Mutations in a nanobody modelled against a Chryseobacterium DUF4348 domain-containing protein

Target, the DUF4348 domain-containing protein: MKTIFLFLLLISCNPEKKEVVQEDYSKLIEIALNICPEVEKYYHFEIEERRTINLLSGKNSPLIGTIMCFDYKVNYGKKYQNNNSTWIEIRNYKKISANEFYLLYKIENEGVFVETTIKNSDGKWRTDDCKISETKSK

Starting nanobody (VHH): EVQLVESGGGLVQAGGSLRLSCAASGSVSSSDTMGWYRQAPGKQRVVVASIKGDTLISYSNSVKGRFTISRDNAKNTVYLQMNSLKPEDTAVYYCWLRNSKGREYWGQGTQVTVSS

Predicted complex (target, then binder):
């Protein structure tokens, strides 16, 4: 029941904190992470350690359940200084409509920003807008 | 291993249409990403369109609205319907597959030539 938050705010994952209920964007974020093929090369999945994918979580991150980045499960909620695995950060997102979603994210290992808007038509998700921006940091 | 066999290239007048096909054989999963790259003379090979499974579709901005990618997972075959062709679409078109381990496979390429 989505209204449990509205009634008592005694929410939920049974933390005794009164948490703000966030909309679960798991499916939309998963789709957006997987839809741009030229992005895949920046993960360097030929390197075994890079197949472990970690999502940097922060205060403004959406609620994300179990999702896949390509064929690998995304680990949620931790930051370690071990840079042998893959780290991604969601920088911005917007549900534009029921059938349109925007995502901006960073692949930390490569200093690469990826920006895409995905659109659904007839159960198929499409993008014609995969913007990849590389930084020369590090 | 994976083998990719393209067909359907050729010469066509501007405004015309072509349909490319690429059959994949070997260790192919229906969840692999398949698609098309193209390389014009003297230019880098760039993505045209891709499909992961049969539901996640991406197009380059230069072909949106004109090209349509589709996939028949039962046949491990990907198609590129190219409509409203322009001379700048002239290139060698390569079928491409990327598996879950990041391994990439390429076809030999098929020439598409669009005359004005």
């Amino acid at each position: 029941m989505k209204t449990i938050f509205l009634f008592l705010l005694l929410i939920s994952c049974n933390p005794e904190k009164k948490e703000v209920v966030q909309e679960d964007y798991s499916k939309l974020i998963e789709i957006a992470l997987n839809i741009c093929p030229e992005v895949e090369k920046y993960y360097h999945f030929e390197i075994e350690e890079r197949r472990t994918i970690n999502l940097l979580s922060g205060k403004n991150s959406p609620l994300i359940g179990t999702i896949m980045c390509f064929d690998y499960k995304v680990n949620y909620g931790k930051k370690y200084q071990n840079n042998n695995s893959t780290w991604i950060e969601i920088r911005n997102y917007k549900k534009i409509s029921a059938n349109e979603f925007y995502l901006l994210y960073k692949i930390e290992n490569e200093g690469v920003f990826v920006e895409t808007t995905i659109k659904n038509s007839d159960g198929k998700w499409r993008t014609d807008d995969c913007k990849i921006s590389e930084t020369k940091s590090k | 291993e994976v083998q990719l066999v393209e067909s359907g290239g050729g010469l066509v007048q501007a405004g015309g249409s072509l349909r490319l096909s690429c059959a994949a054989s070997g260790s192919v999963s229906s969840s692999d990403t398949m698609g098309w790259y193209r390389q014009a003379p003297g230019k880098q090979r760039v993505v045209v369109a891709s499909i992961k499974g049969d539901t996640l579709i991406s197009y380059s901005n230069s072909v949106k609205g004109r090209f349509t990618i589709s996939r028949d997972n039962a046949k491990n075959t990907v198609y590129l319907q190219m409509n409203s062709l322009k001379p700048e679409d002239t290139a060698v078109y390569y079928c491409w597959l990327r598996n879950s381990k990041g391994r990439e496979y390429w076809g030999q390429g098929t020439q598409v030539t669009v005359s004005s």

Residues were numbered sequentially along each chain, without an antibody numbering scheme. All structures and binding effects described here were computed, not measured.

The site on the target combined a helical region, including Ile31, Pro37 and Glu40, a strand from Lys124 to Cys130, and a loop bearing Phe70, Asp71 and Tyr72. The nanobody's CDR2 paired with the strand through backbone hydrogen bonds and rested against the helical region, while CDR3 reached Pro37, Glu40 and the loop. Framework residues met target Glu38 and Asp128. Each mutant was built from, and compared with, the best nanobody so far, called the template.

(1) L56E/I57V/R98A changed three interface residues. In CDR2, Leu56 had packed against target Ile31, and Ile57 had lain on target Arg126 while pairing with the backbone of Trp125 and Thr127. CDR3 Arg98 had formed a salt bridge with target Glu40. Predicted affinity fell sharply, and no reliable binding pose emerged. Placing a charge beside Ile31, shortening residue 57 and removing the salt bridge were all plausible costs, but could not be separated.

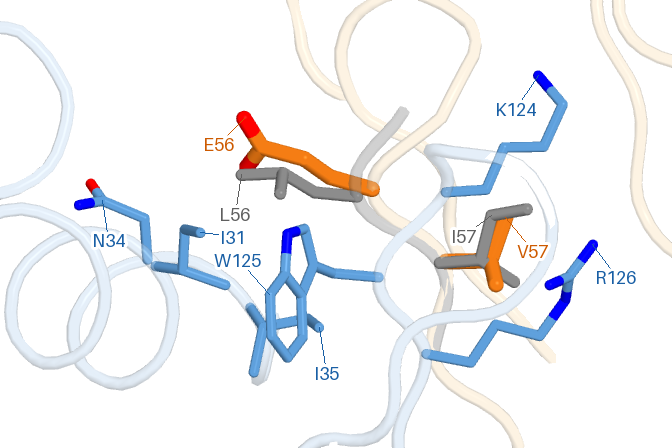
I57V and L56E overlaid on the template's pose near target Ile31 and Arg126, with old side chains gray, new ones orange and target residues blue. Each close-up shows one of several predicted models, with close polar atoms joined by dashes; the text goes by what most predictions agree on, which may be fewer bonds.

(2) T55L replaced a CDR2 threonine whose backbone was hydrogen-bonded to that of target Trp125. The mutation was predicted to impair binding, and the pose became uncertain. Leucine could in principle make the same bond, so the contacts did not explain the loss.

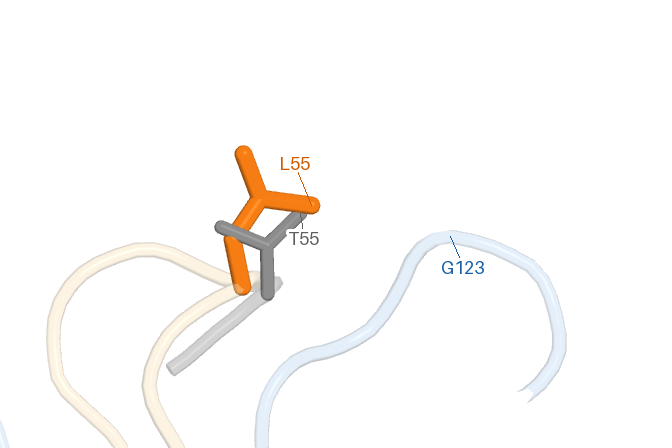
T55L beside target Gly123.

(3) S58A removed the hydroxyl from CDR2 Ser58, which had only grazed target Ile35, Cys36, Pro37, Thr127 and Cys130. This mutant underperformed in silico and could not be placed with confidence. The serine's faint contacts offered no clear reason.

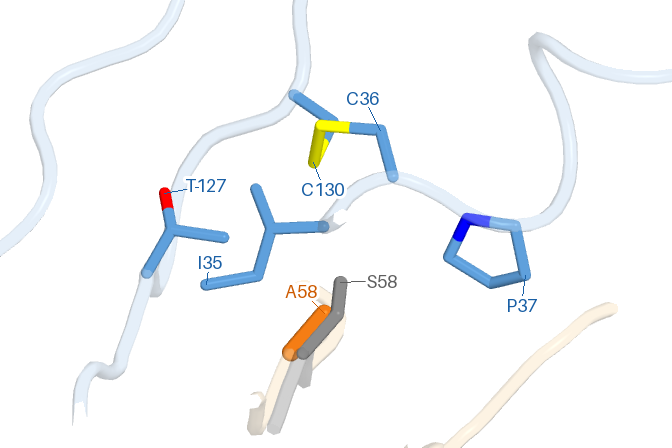
S58A among target Ile35, Pro37 and Cys130.

(4) S58L put a larger, hydrophobic side chain in place of the same lightly touching serine. It was predicted to be severely damaging. No dependable pose was found, though the branched side chain may have fitted poorly between the target's helix and strand.

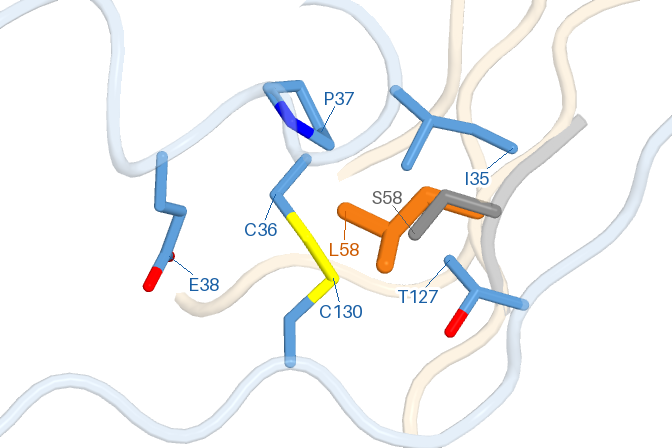
S58L overlaid on the template's pose near target Pro37, Glu38 and Thr127.

(5) G102R added a long, basic side chain to CDR3, where Gly102 had made no lasting contact. Predicted affinity rose, and the mutant became the template. Arg102 packed against target Glu40 and Phe45 and hydrogen-bonded to Tyr72. Reaching this acidic and aromatic patch apparently outweighed any repulsion from the nearby target Arg51.

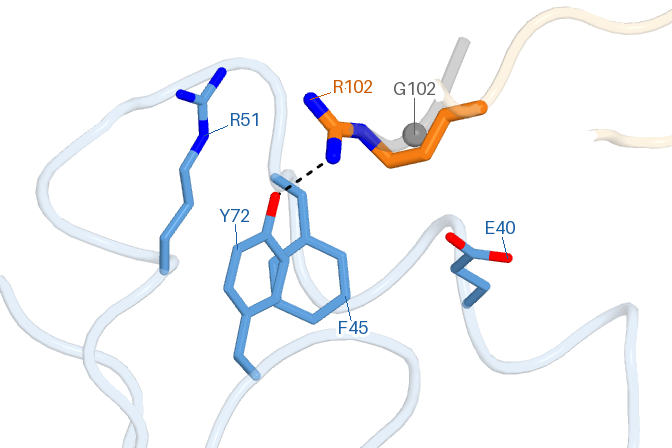
G102R with target Glu40, Phe45, Arg51 and Tyr72.

(6) S58N substituted a polar amide for Ser58, still in light contact with the target's helix and strand. The mutation was predicted to impair binding strongly, leaving the pose unresolved. The amide may have lacked hydrogen-bond partners in these largely nonpolar surroundings.

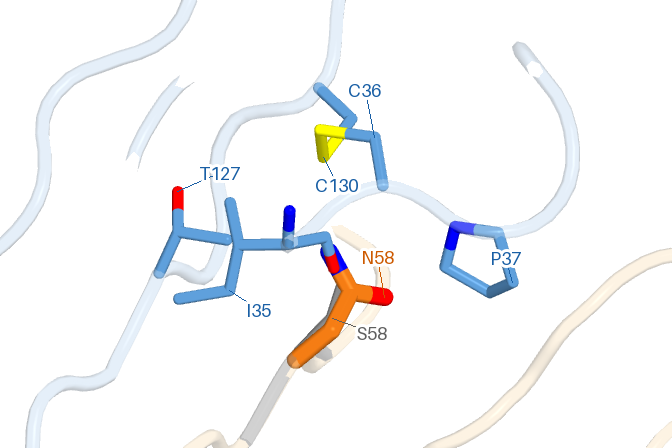
S58N near target Ile35, Pro37 and Thr127.

(7) T55M exchanged Thr55, the backbone partner of target Trp125, for a flexible methionine. It was predicted to be harmless but no improvement, so the template kept threonine. Met55 preserved the backbone pairing and added nothing. Its unbranched chain was perhaps easier to accommodate than leucine.

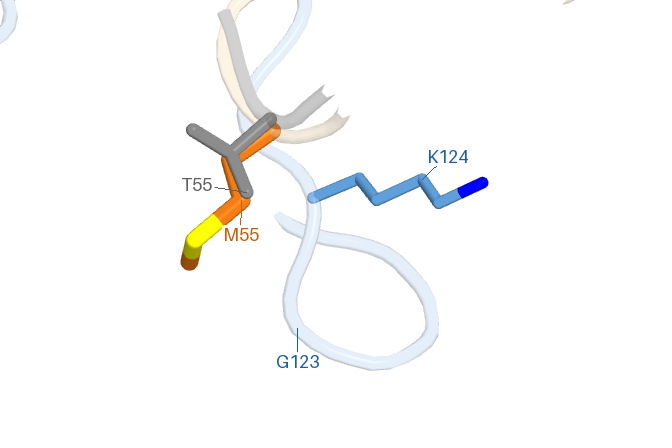
T55M beside target Gly123 and Lys124.

(8) I57M/S58Y/R98H altered Ile57, which paired with the target strand and lay across its Lys124 and Arg126, along with the barely engaged Ser58 and Arg98, the salt-bridge partner of target Glu40. The combination was predicted to be harmful. Met57 retained the isoleucine's contacts, and Tyr58 packed against target Pro37, Thr127 and Cys130, showing that bulk alone did not preclude a pose. His98 made only a hydrogen bond to Glu40. The lost salt bridge was a likely cost, although it was not isolated here.

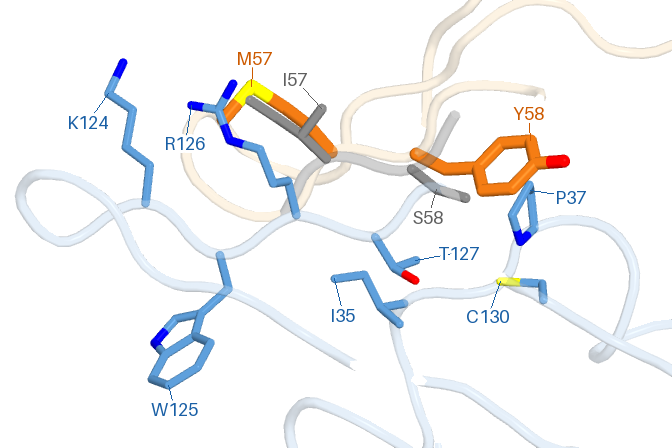
I57M and S58Y with target Pro37, Lys124, Arg126 and Thr127.

(9) S58K introduced a long, charged side chain where Ser58 had skimmed target Ile35, Pro37 and their neighbours. Predicted affinity fell steeply, and no convincing complex was obtained. Partly burying a charge among mostly nonpolar residues was a possible cause.

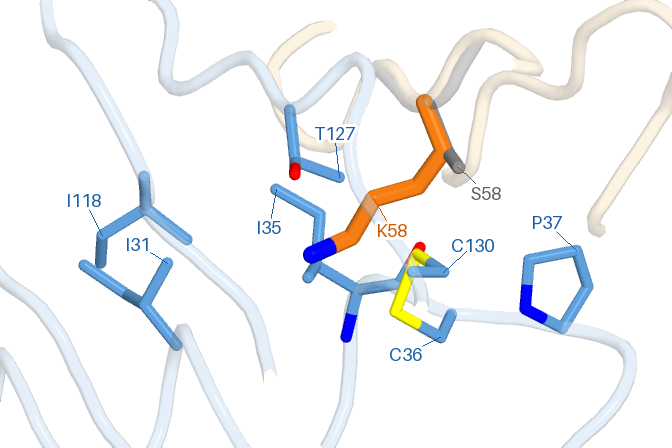
S58K overlaid on the template's pose near target Ile35, Pro37, Ile118 and Thr127.

(10) K52N/I57R/S58G changed three CDR2 residues. Lys52 had just brushed target Asn34, Ile57 had paired with the target strand and covered Lys124 and Arg126, and Ser58 had made only marginal contacts. The mutant badly underperformed in silico and had no trustworthy pose. Arg57 may have been repelled by its two basic target neighbours, and Gly58 may have loosened the pairing, but neither was tested alone.

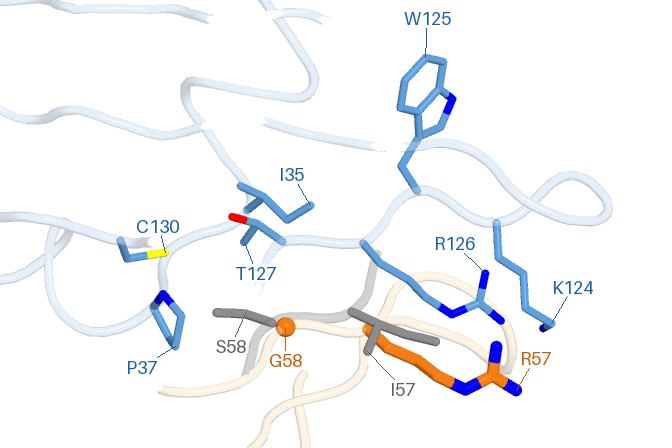
I57R and S58G overlaid on the template's pose near target Pro37, Lys124 and Arg126.

(11) T33R lengthened CDR1 Thr33, which had no consistent contact with the target. The mutation was predicted to be advantageous and was carried forward. Arg33 hydrogen-bonded to the backbone of target Asn34, probably by spanning a gap too wide for threonine.

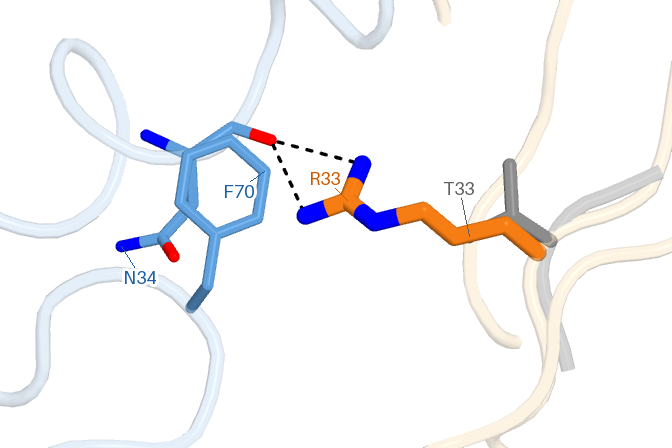
T33R with target Asn34 and Phe70.

(12) R98N replaced the CDR3 arginine that had packed against target Glu40 and formed a salt bridge with it. Predicted affinity fell. Asn98 still hydrogen-bonded to Glu40, but the packing and charge pairing were gone. As with the histidine in mutant 8, a hydrogen bond appeared to be an inadequate substitute.

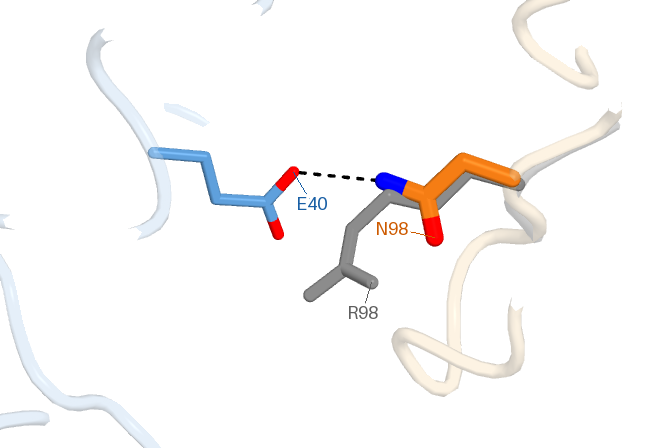
R98N facing target Glu40.

(13) I57F placed an aromatic ring at Ile57, which had covered target Lys124 and Arg126 and paired with Trp125 and Thr127. The mutant outperformed the template in silico and replaced it. Phe57 kept all these contacts, and its flat ring may have suited the long basic side chains better. Nearby, nanobody Tyr59 moved from target Asp128 to Arg126, while nanobody Asn61 gained a hydrogen bond to the Asp128 backbone. Nanobody Lys64 lost its salt bridge to that aspartate.

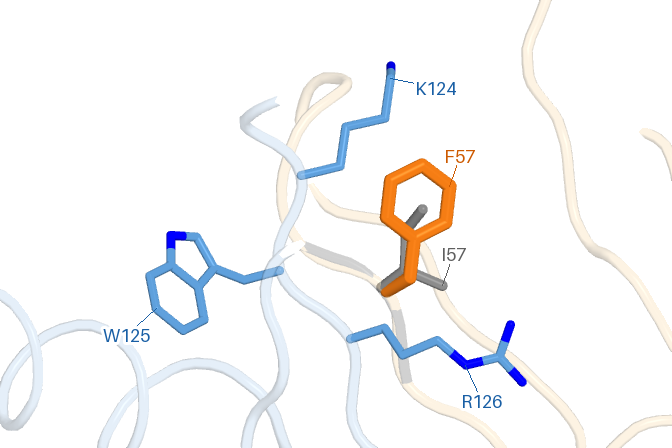
I57F over target Lys124, Trp125 and Arg126.

(14) D54N neutralized CDR2 Asp54, which had made a backbone hydrogen bond to target Lys124. This was predicted to be damaging. Asn54 scarcely reached the lysine, possibly because the attraction between opposite charges was gone. Nanobody Arg102 gained a salt bridge with target Glu40 and packing against Tyr72, which did not compensate.

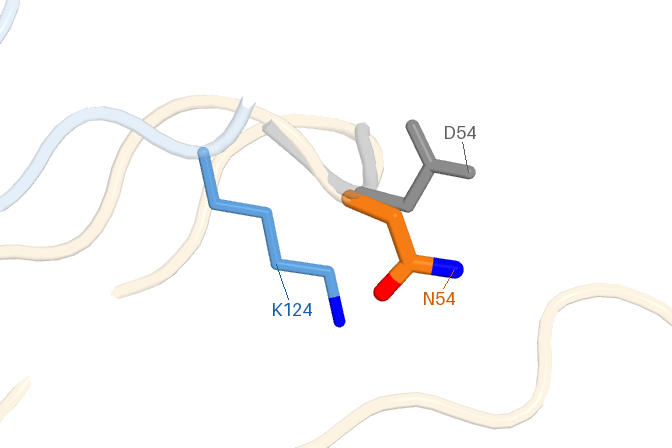
D54N beside target Lys124.

(15) S50Y/S58A/R103D changed CDR2 Ser50, which had packed against target Pro37, Ser58, which had only grazed it, and CDR3 Arg103, which had no stable contact. Together they were predicted to improve binding, and all three entered the template. Tyr50, Ala58 and framework Val47 now packed against Pro37, while Asp103 made no steady contact. Nanobody Arg33 traded its bond with the backbone of target Asn34 for one with the side chain, and gained a salt bridge with target Asp71. Val47 left target Glu38, and Asp54 lost its bond to target Lys124. A closer fit around the proline may have helped, but the credit could not be divided, and S58A alone had been unfavorable in an earlier template.

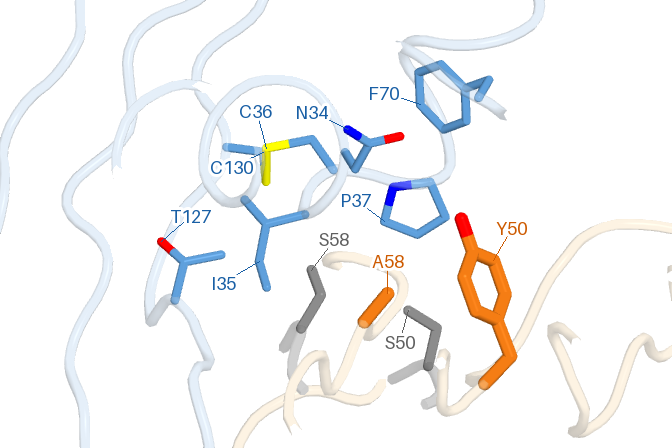
S50Y and S58A with target Asn34, Pro37, Phe70 and Thr127.

(16) R33K kept the positive charge of Arg33, which had hydrogen-bonded to target Asn34, packed against Phe70 and formed a salt bridge with Asp71. The mutation was predicted to be very harmful. Lys33 hardly engaged target Glu40, Phe70 or Asp71. Nanobody Arg102 took up a salt bridge with Asp71 but lost its bond to the Phe70 backbone, and nanobody Ser60 lost its bond to target Glu38. Charge alone seemed insufficient without arginine's reach and its flat guanidinium group, which can serve several partners at once.

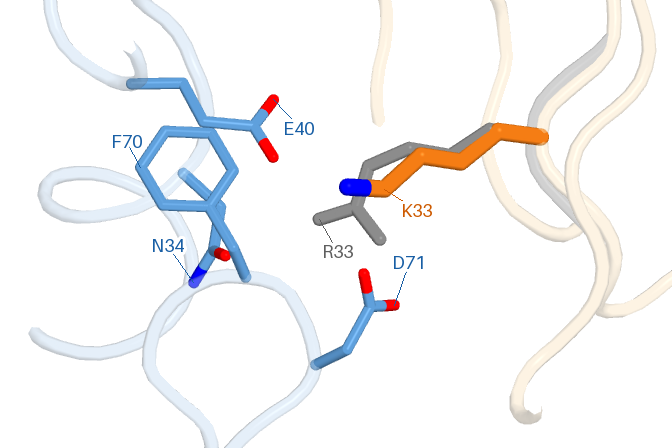
R33K with target Asn34, Glu40, Phe70 and Asp71.

(17) Y50S restored serine in place of Tyr50, which had packed against target Pro37. Predicted affinity fell, so the tyrosine was retained. Ser50 still met the proline, but the pose shifted. Nanobody Arg33 lost its salt bridge with target Asp71 and returned to the Asn34 backbone, Val47 moved from Pro37 back to Glu38, and Phe57 picked up packing on target Arg126. This single reversion suggested that the tyrosine ring helped by seating the nanobody where Arg33 could reach Asp71.

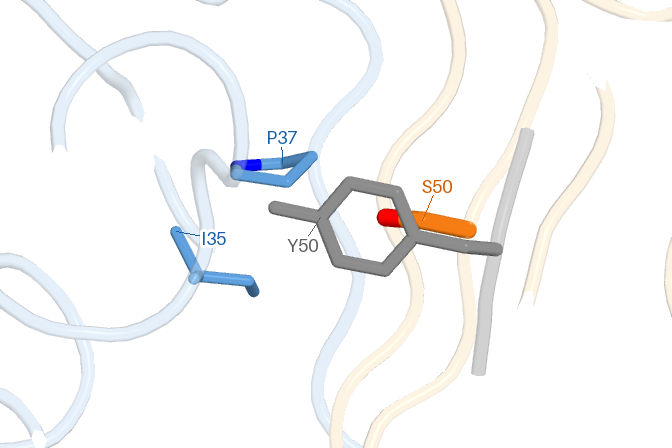
Y50S near target Ile35 and Pro37, with the template overlaid on the mutant's pose.

The best design was mutant 15, which carried T33R/S50Y/I57F/S58A/G102R/R103D. It was predicted to bind far better than the starting nanobody, with a confidently modelled interface.

Final nanobody: EVQLVESGGGLVQAGGSLRLSCAASGSVSSSDRMGWYRQAPGKQRVVVAYIKGDTLFAYSNSVKGRFTISRDNAKNTVYLQMNSLKPEDTAVYYCWLRNSKRDEYWGQGTQVTVSS

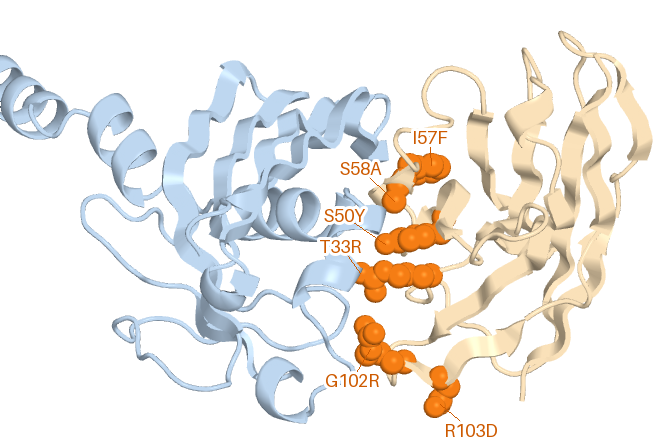
The final complex, with the target pale blue, the nanobody pale orange and side chains that differ from the start as orange spheres.

Overall, the predictions favored a binder that paired with the target strand, enclosed Pro37 and presented arginines to Glu40 and Asp71. In the final model, nanobody Thr55 and Phe57 bonded to the backbone of target Trp125, with the aromatic ring against Lys124, and hydrophobic Leu56 covered target Ile31, Asn34 and Ile35. Nanobody Val47, Tyr50 and Ala58 surrounded Pro37, while framework Ser60 and Asn61 hydrogen-bonded to target Glu38. Nanobody Arg98 and Arg102 shared Glu40, with Arg102 also engaging target Tyr72, and Arg33 linked target Asn34, Phe70 and Asp71.

The predictions disfavored lysine at nanobody position 33, serine in place of Tyr50, asparagine at 54 or 98, and leucine at 55, although methionine was tolerated there. Position 58 was especially sensitive. Leucine, asparagine and lysine were each predicted to be severely damaging, and the models favored keeping a small residue, either serine or, alongside Tyr50 and Asp103, alanine.